A phenylalanine on a β-strand lies at the heart of this site on a PqqD family protein from Pseudomonadota. The 82-residue minibinder pairs a strand of its own with that strand and brings helices and a loop alongside.

Target: MDSAMDWDIRPRRAPEIELREVVDGFVAYDPRRDRIHFLNPTAAFVLESCDGELRAGEIPALVAAGFGLDKPPVEDVEACLATLLREGLLVTAEGSNRR

Starting binder: SMSLLEKIEEFLRRLRAAGFIESKFRDGDKPNIVLIKDTEDAIEFVEELIREYEKKREKRPGDEKIEKILEVQREFLEELKQ

This is the structural model for those sequences.
């Protein structure tokens, strides 16, 4: 069983996902699967950080800065990224082509 | 009748109008991402929101913003259960 997270990936929002801004979070709609996701402020911040240019390993420090946290919340960010990737809200170019 | 997505969008517009703002990094043990596949999932989600706002009301009794938000949440819950 492979690790759930390769911190060197550069995730970005899947182009088919429709985002609807609500207060400080998002409703993300996947029209291909007819699925609705509520993203709280943390998940919304993680998703917005995924611009295809940042490595996943850079995101925990950004979250800490954005929310005024004492230390990078690596476990929370990993859980967010894993779910966003699993549900198809994020995509990468580097996924399964590694050896 | 309105689709589930349309119902959720209207609910969120009413919450915003009532002054709902959420900016915390983590809200208790709640998951950061909630999948809503159907009306039953939506009901569970709204029930959790109500429980959280009832706790806020206990800490700030008589807060008009909290009461307005709870009203919107409860009205939506009723609409989902029809």
């Amino acid at each position: 069983m492979d690790s759930a997270m390769d911190w060197d990936i550069r995730p970005r929002r899947a182009p088919e996902i429709e985002l609807r801004e609500v207060v400080d979070g998002f409703v993300a709609y996947d029209p291909r699967r007819d699925r609705i996701h509520f993203l709280n402020p943390t998940a919304a911040f993680v998703l917005e950080s995924c611009d295809g240019e940042l490595r996943a390993g850079e995101i925990p420090a950004l979250v800490a800065a954005g929310f005024g946290l004492d230390k990078p919340p690596v476990e929370d960010v990993e859980a967010c990224l894993a779910t966003l990737l699993r549900e198809g809200l994020l995509v990468t170019a580097e996924g399964s082509n590694r050896r | 009748s309105m689709s589930l997505l349309e119902k959720i969008e209207e609910f969120l517009r009413r919450l915003r109008a009532a002054g709902f703002i959420e900016s915390k990094f983590r809200d208790g043990d709640k998951p950061n991402i909630v999948l809503i596949k159907d009306t039953e999932d939506a009901i569970e989600f709204v029930e959790e929101l109500i429980r959280e706002y009832e706790k806020k009301r206990e800490k700030r009794p008589g807060d008009e913003k909290i009461e307005k938000i709870l009203e919107v949440q409860r009205e939506f819950l009723e609409e989902l259960k029809q």

All structures and outcomes here are computed predictions about the interface, not measurements. Each variant changes the binder, building on the best design so far, and is compared with that design.

## Variant 1

With L4->Y and R26->K, which way does binding move?

Prediction: Sharply downward, with no reliable placement on the target. L4, in the first helix, rests against target I36, while loop residue R26 has no steady partner. Tyrosine may be too bulky, but the two effects cannot be separated.

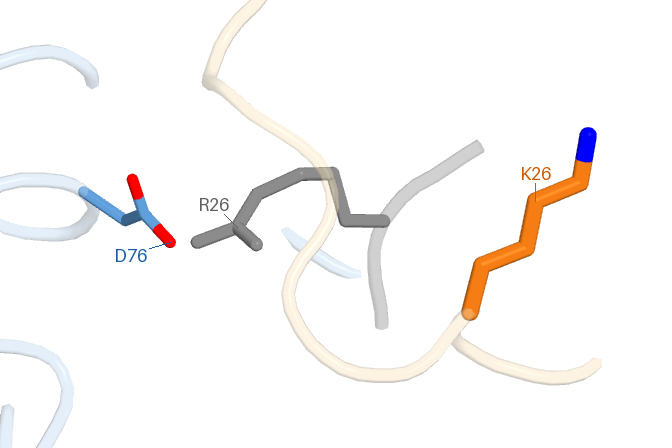
R26->K near target D76, overlaid on the earlier pose, with the old side chain gray, the new one orange and the target blue. Dashes in these pictures mark polar contacts in a single prediction; the discussion ignores those that don't recur across predictions.

## Variant 2

Is the target bound less tightly after L35->Y?

Prediction: Yes, less tightly. Both side chains reach from the binder's strand to target R35 and H37, so the contacts do not explain the loss.

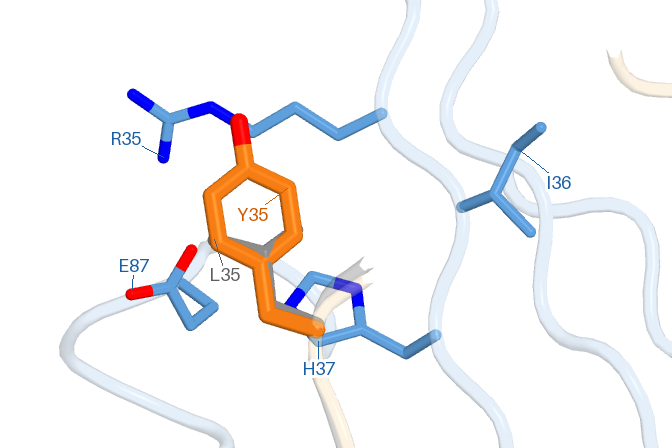
L35->Y with target R35, I36, H37 and E87.

## Variant 3

Should we worry that L4->Y with N32->D might wreck binding?

Prediction: Yes, binding worsens greatly and the pose becomes uncertain. N32, just before the strand, normally makes a backbone hydrogen bond with target N40. The recurring tyrosine is a suspect, though the added negative charge could also matter.

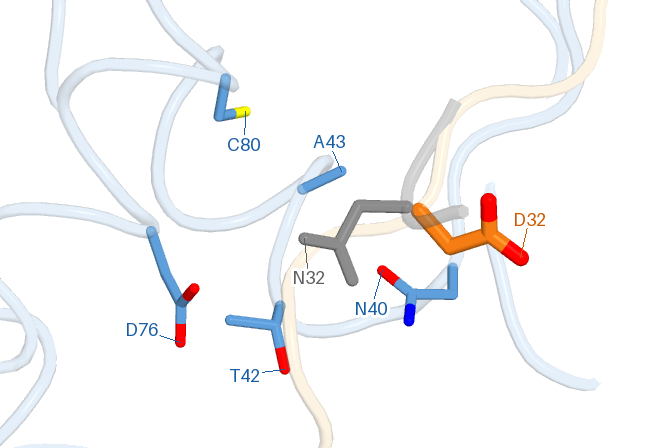
N32->D with target N40, T42, A43, D76 and C80.

## Variant 4

Does F25->R strengthen, weaken or preserve binding?

Prediction: It roughly preserves it. F25, in the loop, leans on target F67, whereas arginine only grazes target G66 and F67. The ring apparently adds little in this pose, and the starting design stays.

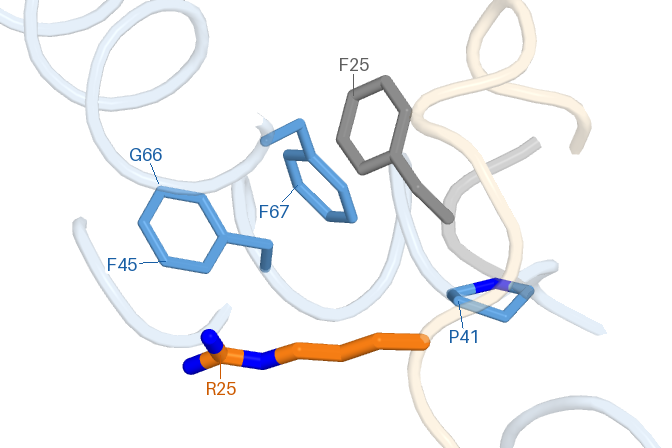
F25->R near target G66 and F67, with the old binder overlaid on the new pose.

## Variant 5

Which direction does binding take with E10->D and L12->F?

Prediction: Steeply upward, and both changes are carried forward. In the first helix, position 10 has no steady target contact either way. L12 meets target V22 and F38, and phenylalanine reaches V27 too. Fuller coverage of this hydrophobic patch is the likely benefit, though neither change is tested alone.

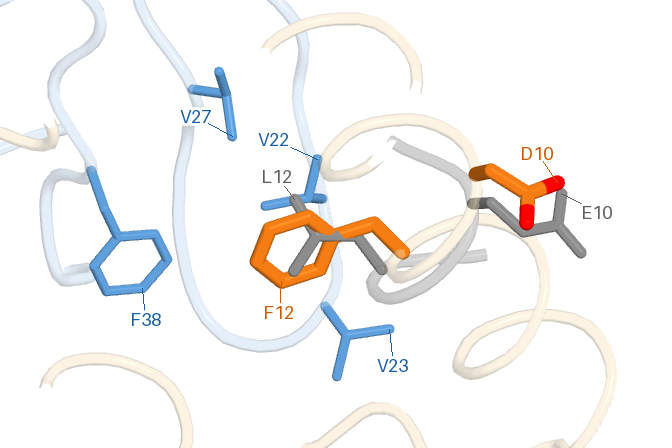
L12->F and E10->D with target V22, V23, V27 and F38.

## Variant 6

Does I21->T loosen the hold on the target?

Prediction: No, it tightens it greatly, and the change is kept. I21 only brushes target V23, and threonine only brushes target D24, so the effect seems indirect. The loop rearranges: binder E22 and S23 gain contact with target P41, and F25 with target T42. Meanwhile, binder K30 loses its backbone bond to target N40, and P31 leaves target T42 and A43.

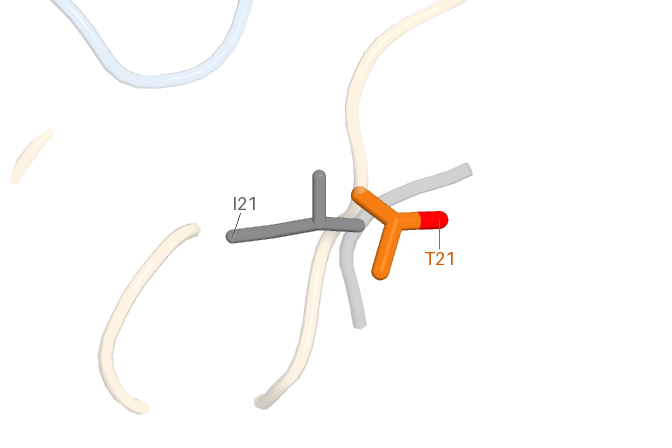
I21->T, with the old binder overlaid on the new pose and no target residue close enough to draw.

## Variant 7

Is L5->E a threat to binding?

Prediction: Yes, binding becomes much worse. Glutamate in the first helix still meets target Y29 and I36, but probably pays a price for placing charge against these largely nonpolar side chains. Binder V34 also loses side-chain contact with target F38.

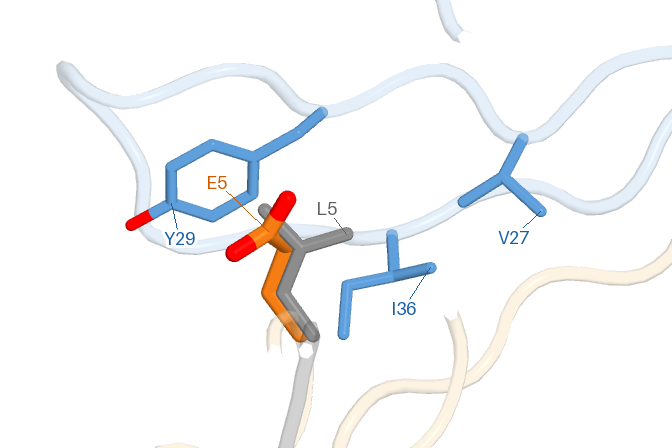
L5->E with target V27, Y29 and I36.

## Variant 8

What is the best estimate for L4->F with E22->A: stronger, weaker or unchanged binding?

Prediction: Much weaker, and the pose shifts. Phenylalanine still meets target I36, but alanine gives up E22's contact with target P41 and merely skims D24. Binder S23 also leaves target P41, and F25 leaves target L69. Either change could be responsible.

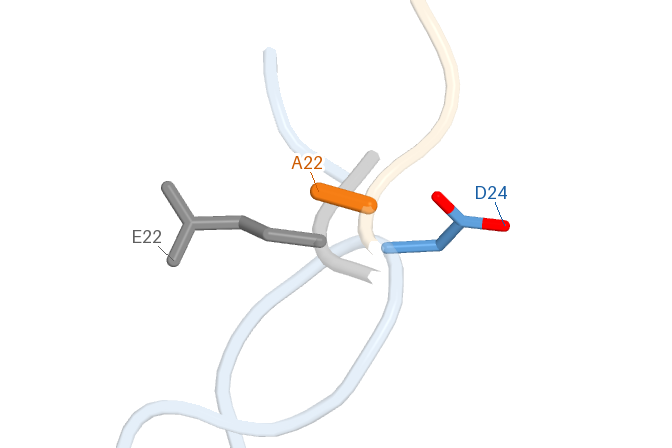
E22->A near target D24, with the old binder overlaid on the new pose.

## Variant 9

For F45->M, what is the direction of any shift in binding?

Prediction: Far downward. From the second helix, both residues touch target F38, but flexible methionine may support the interface less well than a rigid ring. In the loop, binder F20 and S23 lose contacts with target D24, and E22 with target P41.

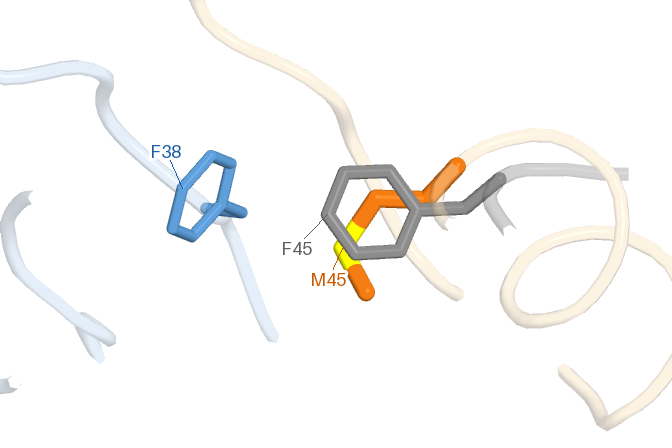
F45->M with target F38.

## Variant 10

Is the target held less tightly after R26->K alone?

Prediction: No, about equally tightly, and arginine stays. In the current loop, R26 forms a salt bridge with target D76, which positively charged lysine preserves. This adds to the suspicion of L4->Y in variant 1, although the loop sits differently there.

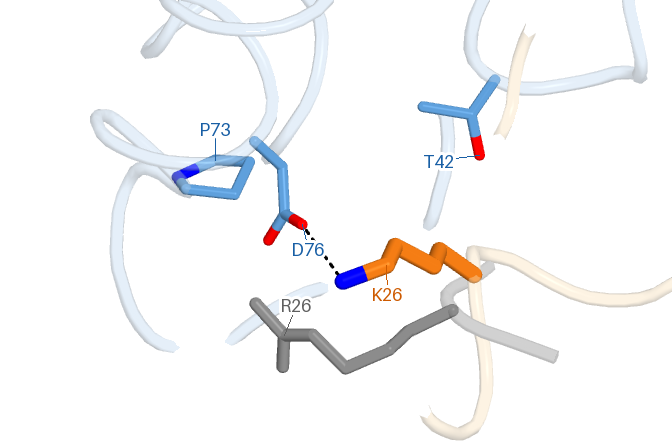
R26->K with target T42, P73 and D76.

## Variant 11

Might I36->A damage binding?

Prediction: Yes, severely. The binder's strand keeps its backbone bond to the target's own I36, but alanine loses the side-chain contact with it and touches target F38 instead. Binder E9 also parts from target R20. Backbone pairing seems to need enough nonpolar bulk beside it.

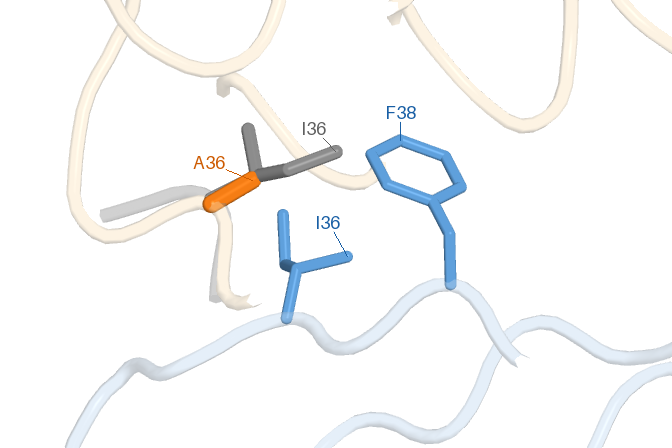
Binder I36->A with target I36 and F38.

## Variant 12

Do F12->Y and F25->Y together strengthen, weaken or preserve binding?

Prediction: They roughly preserve it, and neither is kept. Y12 retains target V22 and F38 while trading V27 for V23. F25 now nestles among target T42, V63, F67, L69, P73 and D76; tyrosine loses V63 but hydrogen-bonds to D76. Both sites appear to accept a hydroxyl, though opposing effects could cancel.

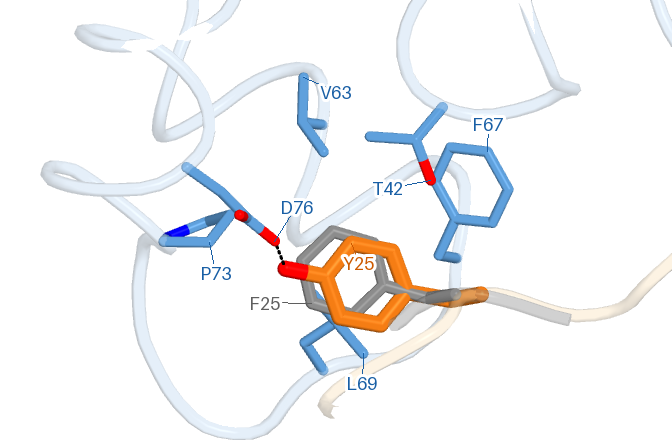
F25->Y with target T42, V63, F67, L69, P73 and D76.

## Variant 13

Which way does I36->Y move binding?

Prediction: Sharply downward, leaving no dependable pose. A large ring may not fit where isoleucine meets target I36. Together with the alanine result, this suggests that the strand needs a medium-sized side chain here.

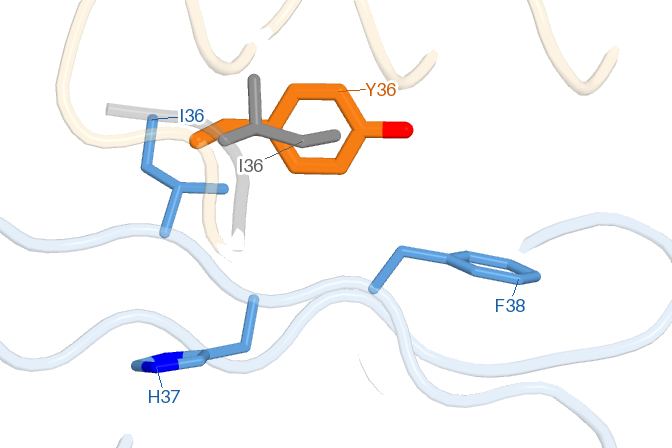
Binder I36->Y with target I36, H37 and F38.

## Variant 14

Is binding less tight after F12->M?

Prediction: Yes, much less tight. Like the original leucine, methionine reaches target V22 and F38 but misses V27. Binder S23 also loses its hydrogen bonds to target D24. This supports the ring as the useful change in variant 5.

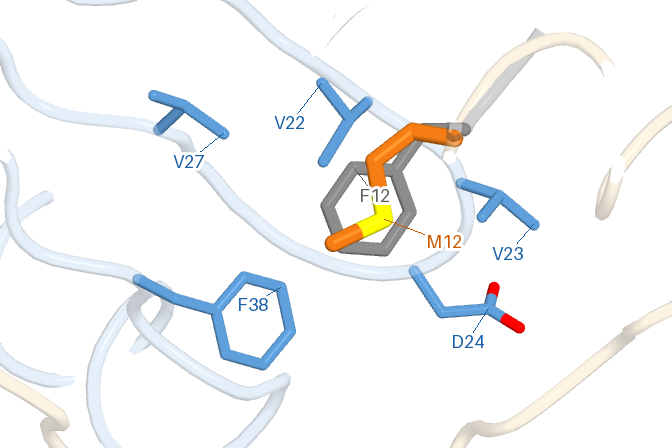
F12->M with target V22, V23, D24, V27 and F38.

## Variant 15

Is there reason to worry about N32->R?

Prediction: Yes, binding deteriorates greatly. Arginine keeps the backbone pairing with target N40 but loses asparagine's contacts with target T42 and C80, while binder E22 and S23 leave target P41. A compact polar side chain probably fits this corner better than a long, charged one.

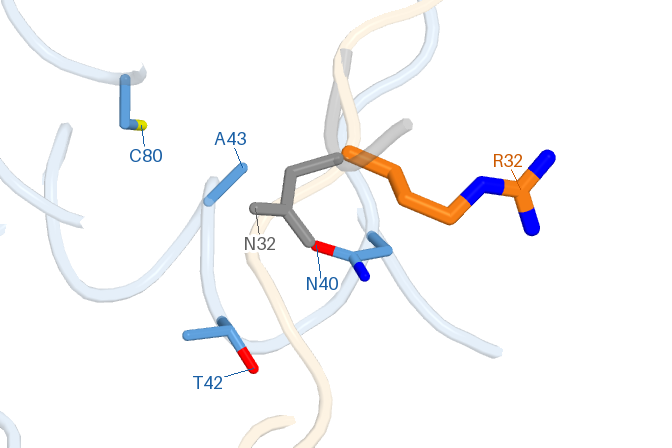
N32->R with target N40, T42, A43 and C80.

## Variant 16

Is L15->I likely to strengthen, weaken or preserve binding?

Prediction: It weakens it. Isoleucine makes fuller contact with target V23 than leucine does, yet binder E22 and S23 lose target P41. Branching close to the backbone may disturb the first helix and the loop that follows.

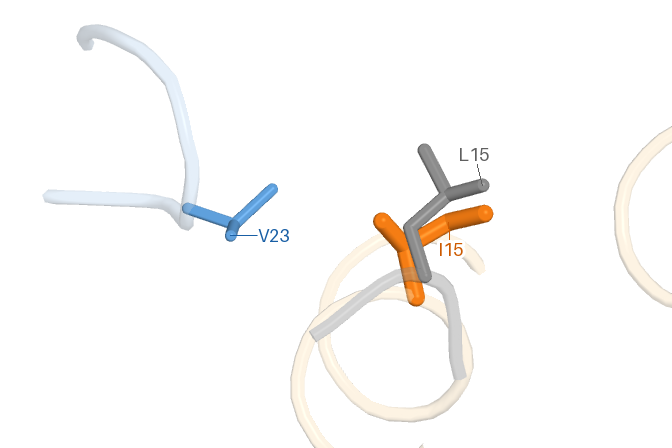
L15->I with target V23.

## Variant 17

In which direction does F25->H take binding?

Prediction: Downward. Histidine leaves the pocket around target V63, F67 and L69 and only grazes target D24. The smaller, more polar ring probably suits that pocket poorly. Arginine's neutral result in variant 4 belongs to an earlier pose, in which F25 does not fill the pocket.

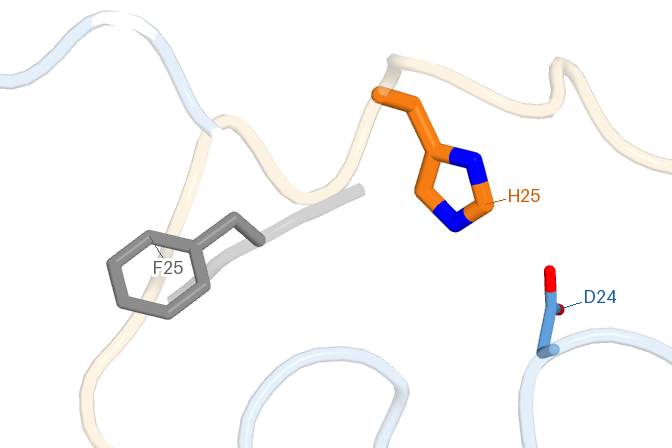
F25->H near target D24, with the old binder overlaid on the new pose.

## What the target wants

The best design overall carries E10->D, L12->F and I21->T. It has a confidently modelled interface and is predicted to bind far better than the starting design.

Final binder: SMSLLEKIEDFFRRLRAAGFTESKFRDGDKPNIVLIKDTEDAIEFVEELIREYEKKREKRPGDEKIEKILEVQREFLEELKQ

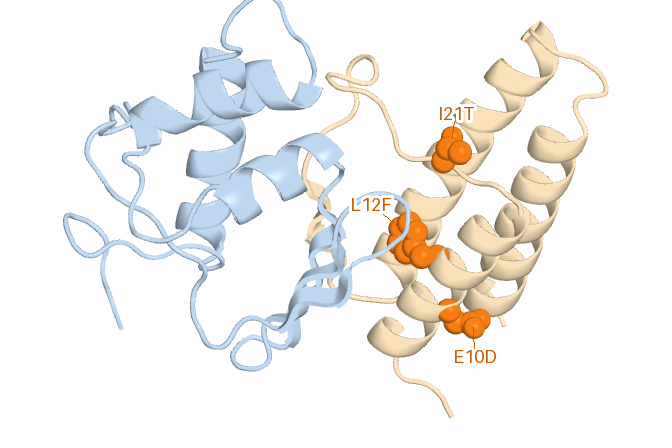
The final complex, with the target pale blue, the binder pale orange and side chains that differ from the start as orange spheres.

The predictions favor a binder whose N32, V34 and I36 pair through their backbones with target N40, F38 and I36. Nonpolar side chains surround that pairing: binder L4, L5 and I36 against target I36, aromatic F12 and F45 against target F38, and I33 reaching target L39, A43, T83 and L84. At the edge, binder E9 forms a salt bridge with target R20.

In the loop, they favor threonine at 21, a phenyl ring at 25 for the pocket around target F67, a positive charge at 26 for target D76, and compact asparagine at 32. Binder E22 and S23 lie against target P41, an arrangement that many of the weaker variants disrupt.

The predictions argue against charge at binder position 5, methionine at 12 or 45, isoleucine at 15, histidine at 25, arginine at 32, tyrosine at 35, and either a tiny or a bulky residue at 36. Rings at position 4 also look risky, though they are tested only alongside other changes.